# Nanobody substitutions against an invasion associated locus B family protein

The target is an invasion associated locus B family protein from Alphaproteobacteria.

Target sequence: MNGRAIFVSLFLLCGAAQAYSATKDDSVLIGPWKIEASFTKEQKFDRCMMSRMVDNGVEASFARDSAGTSLTMTSERWKLDSGKAYPVAFVAGKTSWKTDVTATADTVRVALTDERFNKALRNANRLEVRGAGSTITIPLDKSAAALERLDRCYQNNRNAGETNPFEAPKP

Starting nanobody, numbered sequentially along the chain: QVQLQESGGGLVQAGGSLRLSCKASGIQFFFYSMTWYRQAPGKERELVALIDGLGTTKTVDSVKGRFTISRDNVQNTVYLEMNNLKPEDTAVYYCNARRKLLDLDYWGQGTQVTVSS

Predicted starting complex, target first:
Amino acid sequence: MNGRAIFVSLFLLCGAAQAYSATKDDSVLIGPWKIEASFTKEQKFDRCMMSRMVDNGVEASFARDSAGTSLTMTSERWKLDSGKAYPVAFVAGKTSWKTDVTATADTVRVALTDERFNKALRNANRLEVRGAGSTITIPLDKSAAALERLDRCYQNNRNAGETNPFEAPKP
Amino acid sequence: QVQLQESGGGLVQAGGSLRLSCKASGIQFFFYSMTWYRQAPGKERELVALIDGLGTTKTVDSVKGRFTISRDNVQNTVYLEMNNLKPEDTAVYYCNARRKLLDLDYWGQGTQVTVSS
């Protein structure tokens, strides 16, 4: 009678932060930035990403999806408290933005919701991510061009698979 | 299509040396951490050594000082130099390429290393 299949579903849900994978390797490089689209295993468009490697084995990625733009940072070397929010200050040029990043075991993610800060990313030479213990520096060389390409990636893919039988198909 | 091809395994006397290679194709190699794993008969697969795209390494204690991982980003190849080999190093050695950002994980077919006493 007590067969609630109880904790089974709880343990199966621990992968909430990263539900998508696999890209086609038709990415574009703009300087150090790799721009690419990702799709679910059902071949549905998920998001576009603008990624680079930075010091200490960190991969930093700006992603664009229907919810907006987010920043993800991950490293093989990290052991984070999964589900924890860590306070950080983002600094790009003269612009500072304080917020929290949300962690999994080796990854942090944050939605980039401050428009003044988002504009600074196009013009600054570096982004500093200042945590309680250390600072991660993401160089921003060619970020304006990469961000424009990121937006084009998203616009080109957001309606992939939609059809309109009353207009000519896209080329 | 992604392929990882290991080579360099074989039979060697205890105290000897081998160099394993793993050539990757179909990926932008710089973005991948490369790892050697091994699996002895009846045992679980275990990590041996890892090298990230920037050349930073990690090696497990049981082989530290005897095994060295390196990579060549021009040839898209990762190496495992194995020195002072012991019978307990006998295993199938597997090459792994991983990009954590996208949860991508690729495996080679493995190469047998046999160390006779």

All structures and outcomes here are computed predictions, and no binding has been measured.

## Q28T and T56Y

Problem: What is the verdict on Q28T with T56Y in the starting binder?

Solution: Favourable: predicted binding improves. In CDR1, Gln28 hydrogen-bonds to target Ser27, whereas the shorter Thr28 bonds to Lys34, which both lie against. In CDR2, Tyr56 trades threonine's contact with target Arg77 for one with Asn56. Either substitution could be responsible. This design becomes the parent sequence, the best so far, on which the next is built and against which it is judged.

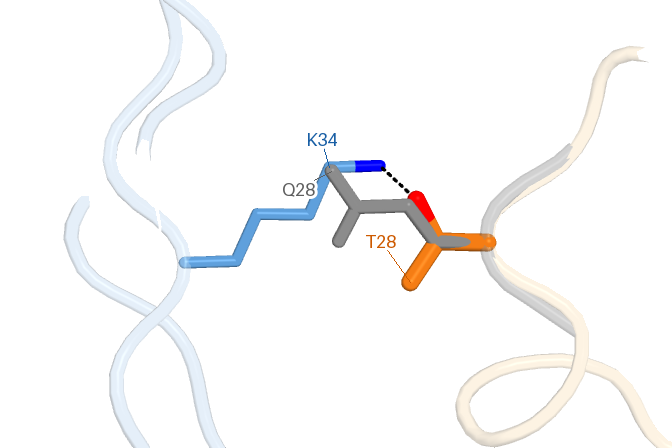
Q28T beside target Lys34, with the old binder laid onto the new pose, the old side chain gray, the new one orange and target residues blue. Each close-up shows one of several predicted models, with close polar atoms joined by dashes; some don't hold up in repeat predictions, and the text doesn't count them.

## L54G and G55S

Problem: Does the L54G, G55S design represent an improvement?

Solution: Yes, a predicted improvement, and both substitutions carry forward. Leu54's contact with target Asp55 is lost, while Gly54 and Ser55 only graze target Gly57 and Arg77, respectively. The binder repositions, however, and its Tyr56 reaches target Glu76. Removing bulk may let CDR2 settle better.

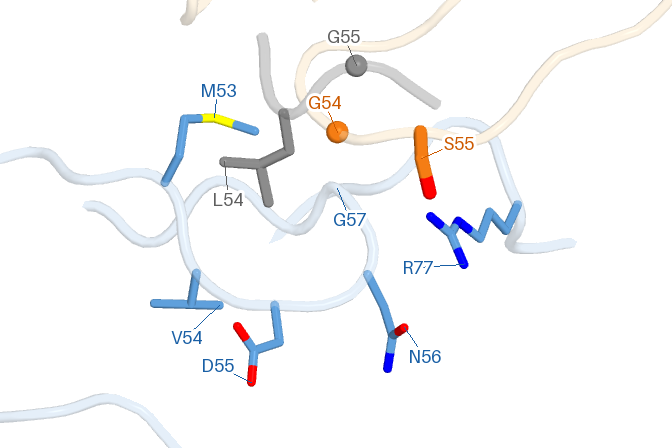
L54G and G55S near target Asp55, Gly57 and Arg77.

## F31D and D52N

Problem: With F31D and D52N, is binding tightened or loosened?

Solution: Greatly loosened, by the prediction, and no reliable placement emerges. In the parent sequence, Phe31 rests against target Lys34, Ser51, Arg52, Met53 and Glu59, and Asp52 forms a salt bridge with target Arg77. A small acid probably cannot replace that ring, and asparagine lacks the charge for the bridge.

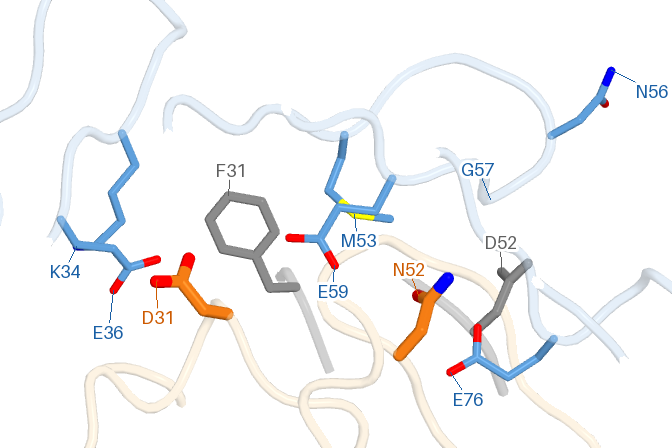
F31D and D52N with target Lys34, Met53, Glu59 and Glu76.

## F30Y and L102R

Problem: What is the verdict on F30Y with L102R?

Solution: Favourable, with stronger predicted binding, so both join the parent sequence. Tyr30 lies on target Met53 as phenylalanine does. In CDR3, Arg102 retains leucine's contact with target Met49 and adds a salt bridge to Glu36. That plausibly outweighs the bridge between binder Asp52 and target Arg77, which is lost as the binder shifts.

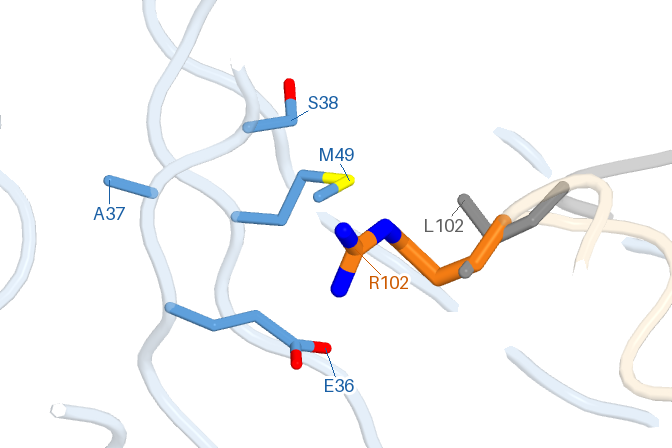
L102R beside target Glu36 and Met49.

## F31R and D52G

Problem: Is the F31R, D52G design an improvement?

Solution: No, it is a large predicted regression, leaving the binder without a dependable position. Arginine replaces the broadly packed Phe31 ring, and glycine removes the Asp52 side chain that touches target Glu76. Neither charge at binder position 31 appears to replace phenylalanine, although position 52 changes in both designs.

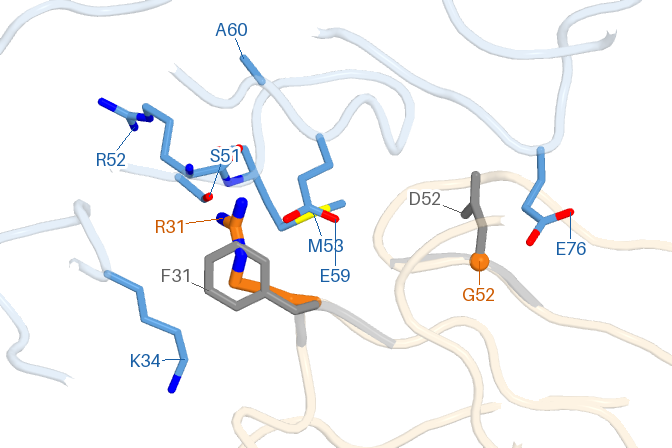
F31R and D52G, laid onto the earlier design's pose, with target Lys34, Met53, Glu59 and Glu76.

## T28Q and Y56E

Problem: Do T28Q and Y56E tighten or loosen binding?

Solution: They loosen it, according to the model. Gln28 keeps the hydrogen bond to target Lys34 and also touches Leu29. Glu56 still meets target Arg77, but it and binder Leu50 both lose Glu76. Binder Asp52 regains its bridge to Arg77, yet losing the aromatic face may matter more.

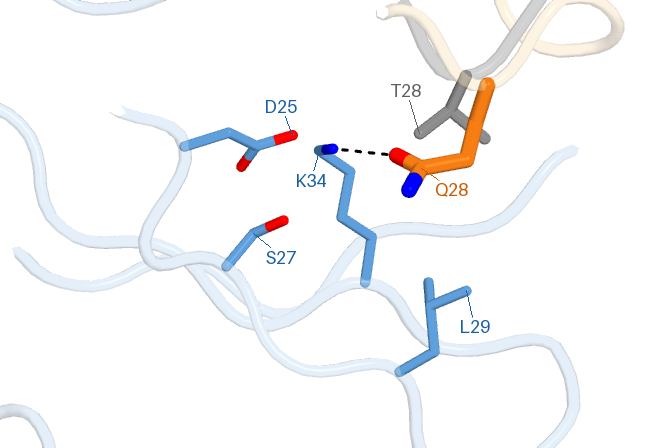
T28Q near target Leu29 and Lys34.

## Y30F and K100N

Problem: What is the verdict on Y30F with K100N?

Solution: Unfavourable, with weaker predicted binding. Phe30 preserves the contact with target Met53. Lys100 bridges two target acids, Glu76 and Asp106, whereas the short, neutral Asn100 offers only a hydrogen bond to Asp106. The lost charge is the likelier cause.

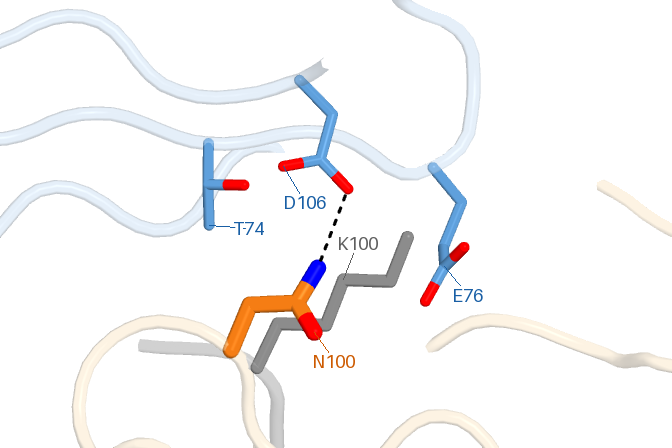
K100N beside target Glu76 and Asp106.

## Y56L and R99K

Problem: Does Y56L with R99K improve binding?

Solution: No, the model predicts a large regression. Leu56 still touches target Glu76 and Arg77, and Lys99 keeps arginine's bridges to Glu36 and Glu59 while adding a hydrogen bond to Ser51. The binder moves, parting its Phe31 from target Glu59 and its Ser33 from Glu76. These modest changes do not fully explain the drop.

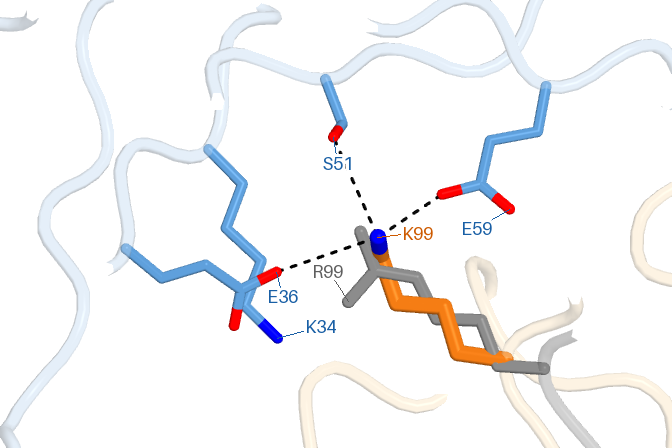
R99K among target Glu36, Ser51 and Glu59.

## Y30L and R102L

Problem: With Y30L and R102L, is binding tightened or loosened?

Solution: Loosened, judging by the prediction. Leu30 stays on target Met53 and Leu102 on Met49, but leucine cannot reproduce arginine's salt bridge to target Glu36. That loss is the clearest suspect, though the smaller side chain at binder position 30 may contribute.

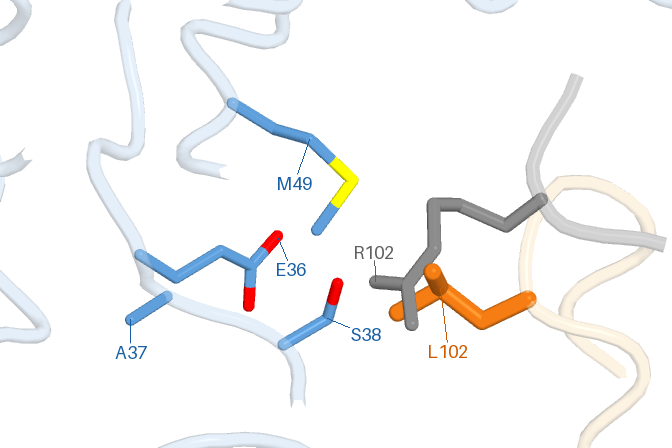
R102L beside target Glu36 and Met49.

## G53S and Y56W

Problem: What is the verdict on G53S with Y56W?

Solution: Favourable: modelled binding improves, and this becomes the parent sequence. Ser53, like glycine, only brushes target Met53 and Gly57. Trp56 keeps tyrosine's contacts with target Glu76 and Arg77, and binder Asp52 recovers its bridge to Arg77. The broader ring may cover these long side chains better, but its share is uncertain.

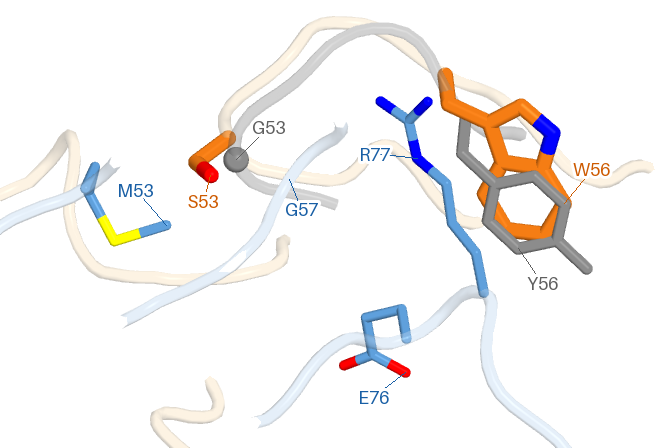
Y56W and G53S with target Met53, Gly57, Glu76 and Arg77.

## S33N and G54V

Problem: Is the S33N, G54V design an improvement?

Solution: No, predicted binding is much weaker. Asn33 keeps serine's hydrogen bond to target Glu76 but no longer packs against it, and binder Asp52 and Trp56 lose their packing there too. The new valine makes only glancing contacts, including target Asn56 and Gly57. The larger side chains may disturb the fit around Glu76.

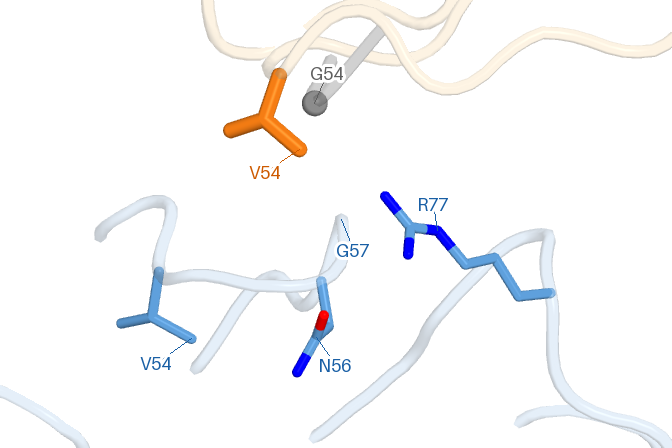
G54V near target Asn56, Gly57 and Arg77.

## D52E and R102Q

Problem: Do D52E and R102Q tighten or loosen binding?

Solution: They loosen it greatly in the model. The longer Glu52 still bridges to target Arg77 but leaves Glu76. Neutral Gln102 holds target Met49 and gives up Glu36. As the binder shifts, its Leu101 also leaves target Ser61, so the damage probably involves both CDR2 and CDR3.

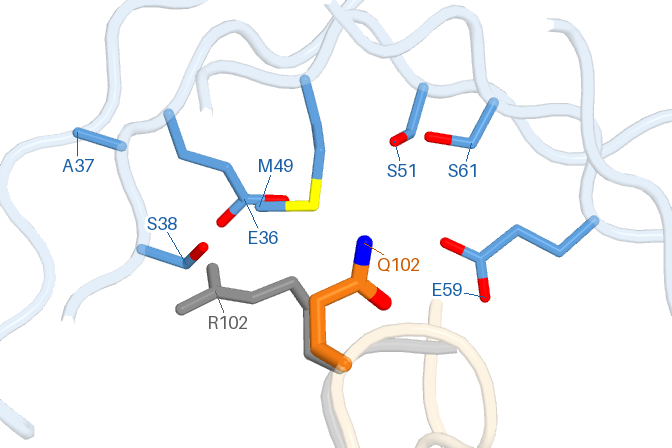
R102Q near target Glu36, Met49 and Ser61.

## W56R and R102L

Problem: What is the verdict on W56R with R102L?

Solution: Unfavourable, with far weaker predicted binding. Arg56 puts a positive charge beside target Arg77 and loses Glu76. Binder Leu50 and Asp52 also leave Glu76, and Asp52 loses its bridge. Leu102 again forfeits target Glu36. Repulsion in CDR2 may compound the lost attraction in CDR3.

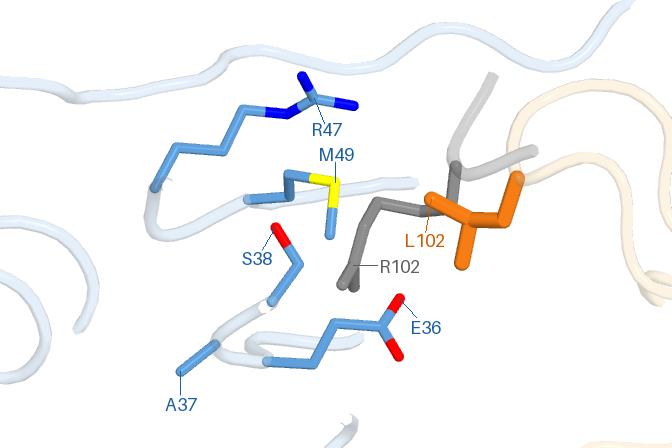
R102L with target Glu36, Arg47 and Met49.

## G54L and R102K

Problem: Does the G54L, R102K design represent an improvement?

Solution: No, a predicted regression. Leu54 presses on target Asp55, Asn56 and Gly57, a loop that glycine hardly reaches. Lys102 retains the contacts with target Glu36 and Met49 and adds a hydrogen bond to Ala37's backbone. Added contacts evidently need not help: leucine may crowd the loop, or lysine may fit less well than arginine.

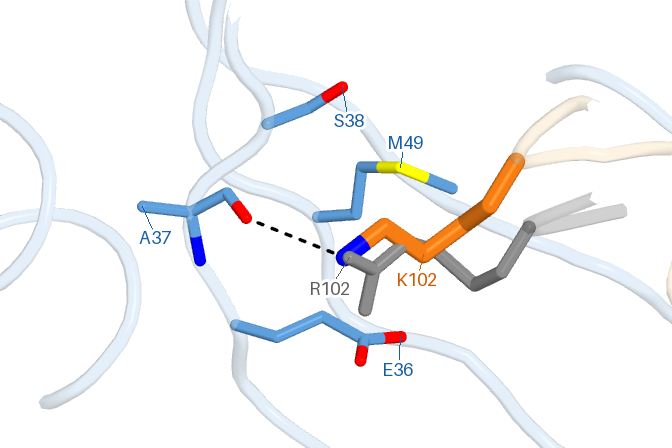
R102K beside target Glu36, Ala37 and Met49.

## G54T and K100R

Problem: With G54T and K100R, is binding tightened or loosened?

Solution: Seemingly neither; the prediction is about the same, and the parent sequence stays. Arg100 reproduces lysine's bridges to target Glu76 and Asp106. Thr54 hydrogen-bonds to target Arg77 and the Gly57 backbone, which may offset its bulk in a way valine and leucine cannot.

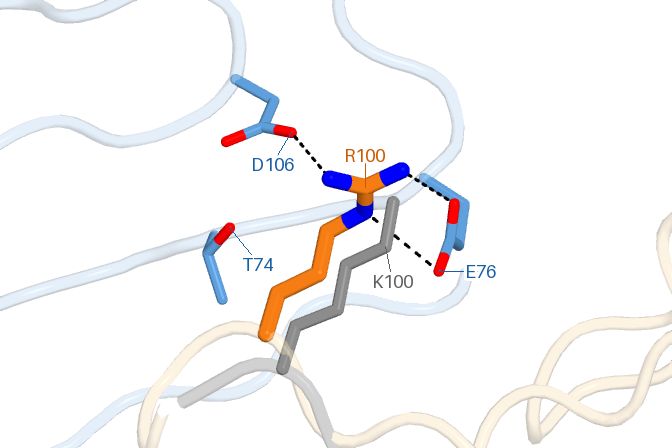
K100R beside target Glu76 and Asp106.

## W56F and R99D

Problem: What is the verdict on W56F with R99D?

Solution: Strongly unfavourable for predicted binding. Phe56 maintains the contacts with target Glu76 and Arg77. Asp99, however, loses arginine's bridges to target Glu36 and Glu59 and places a negative charge near Glu59. Binder Arg102 picks up Glu59 and Ser51, apparently too little to compensate for the charge reversal.

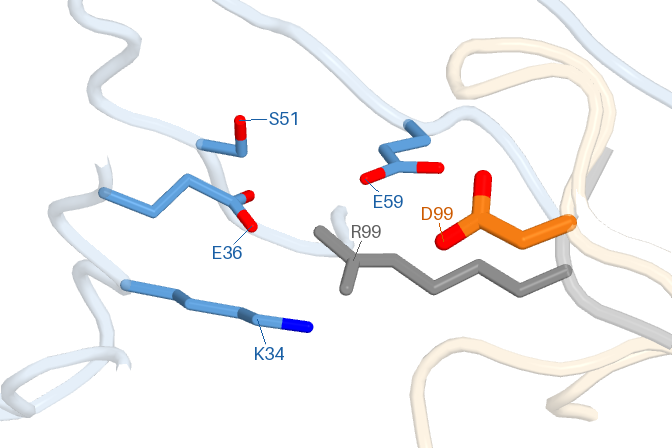
R99D near target Lys34, Glu36 and Glu59.

## F31Y and L101F

Problem: Is the F31Y, L101F design an improvement?

Solution: No, a large predicted regression. Tyr31 keeps phenylalanine's contacts and adds backbone hydrogen bonds to target Pro32 and Ser51. Phe101 keeps leucine's contacts with target Glu59, Ser61, Thr72 and Thr74 and adds Met73. The contacts alone do not explain the result, though the binder shifts, perhaps to accommodate the extra bulk.

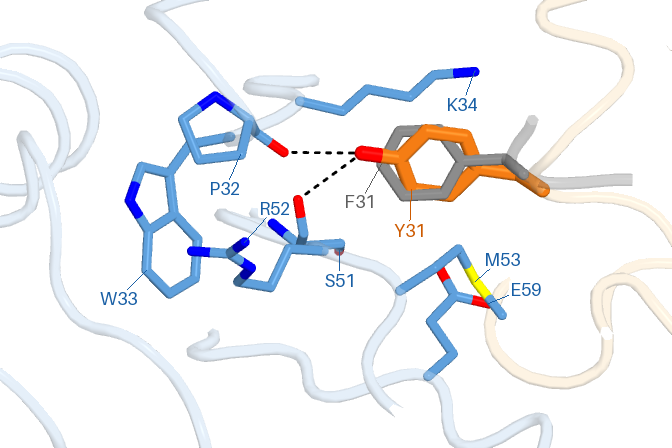
F31Y beside target Pro32, Lys34, Ser51 and Met53.

## What the predictions favor

The best design is the one reached with G53S and Y56W. Relative to the start it carries Q28T, F30Y, G53S, L54G, G55S, T56W and L102R, with far better predicted binding and a confidently modelled interface.

Final sequence: QVQLQESGGGLVQAGGSLRLSCKASGITFYFYSMTWYRQAPGKERELVALIDSGSWTKTVDSVKGRFTISRDNVQNTVYLEMNNLKPEDTAVYYCNARRKLRDLDYWGQGTQVTVSS

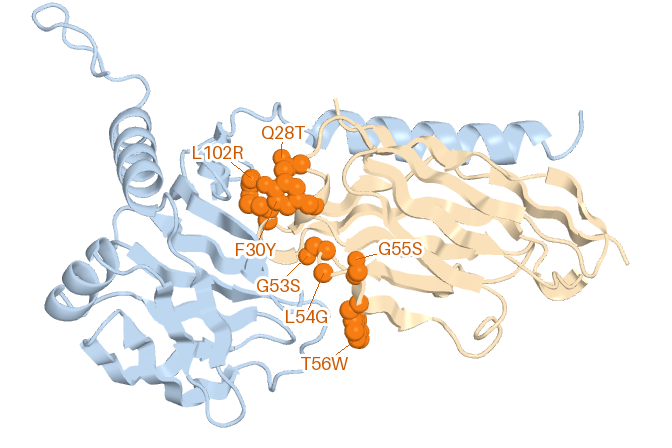
The final complex, with the target pale blue, the binder pale orange and side chains that differ from the start as orange spheres.

Because the substitutions come in pairs, each preference is an inference. In CDR3, the predictions favor positive side chains facing the target's acids: Arg99 for Glu36 and Glu59, lysine or arginine at 100 for Glu76 and Asp106, and Arg102 for Glu36 and neighbouring Met49. Between them, binder Leu101 supplies a medium-sized nonpolar contact with the target's strands.

In CDR1, they favor Phe31 across target Lys34, Ser51, Arg52, Met53 and Glu59, with Tyr30 on Met53, Thr28 bonded to Lys34 and a small Ser33 at Glu76. In CDR2, they favor a broad ring such as Trp56 over target Glu76 and Arg77, Asp52 paired with Arg77, and glycine or possibly threonine at 54.

The predictions argue against charge at binder positions 31 and 56, greasy bulk at 54, enlarging 31 and 101 together, and neutralising or reversing the positive charges of CDR3.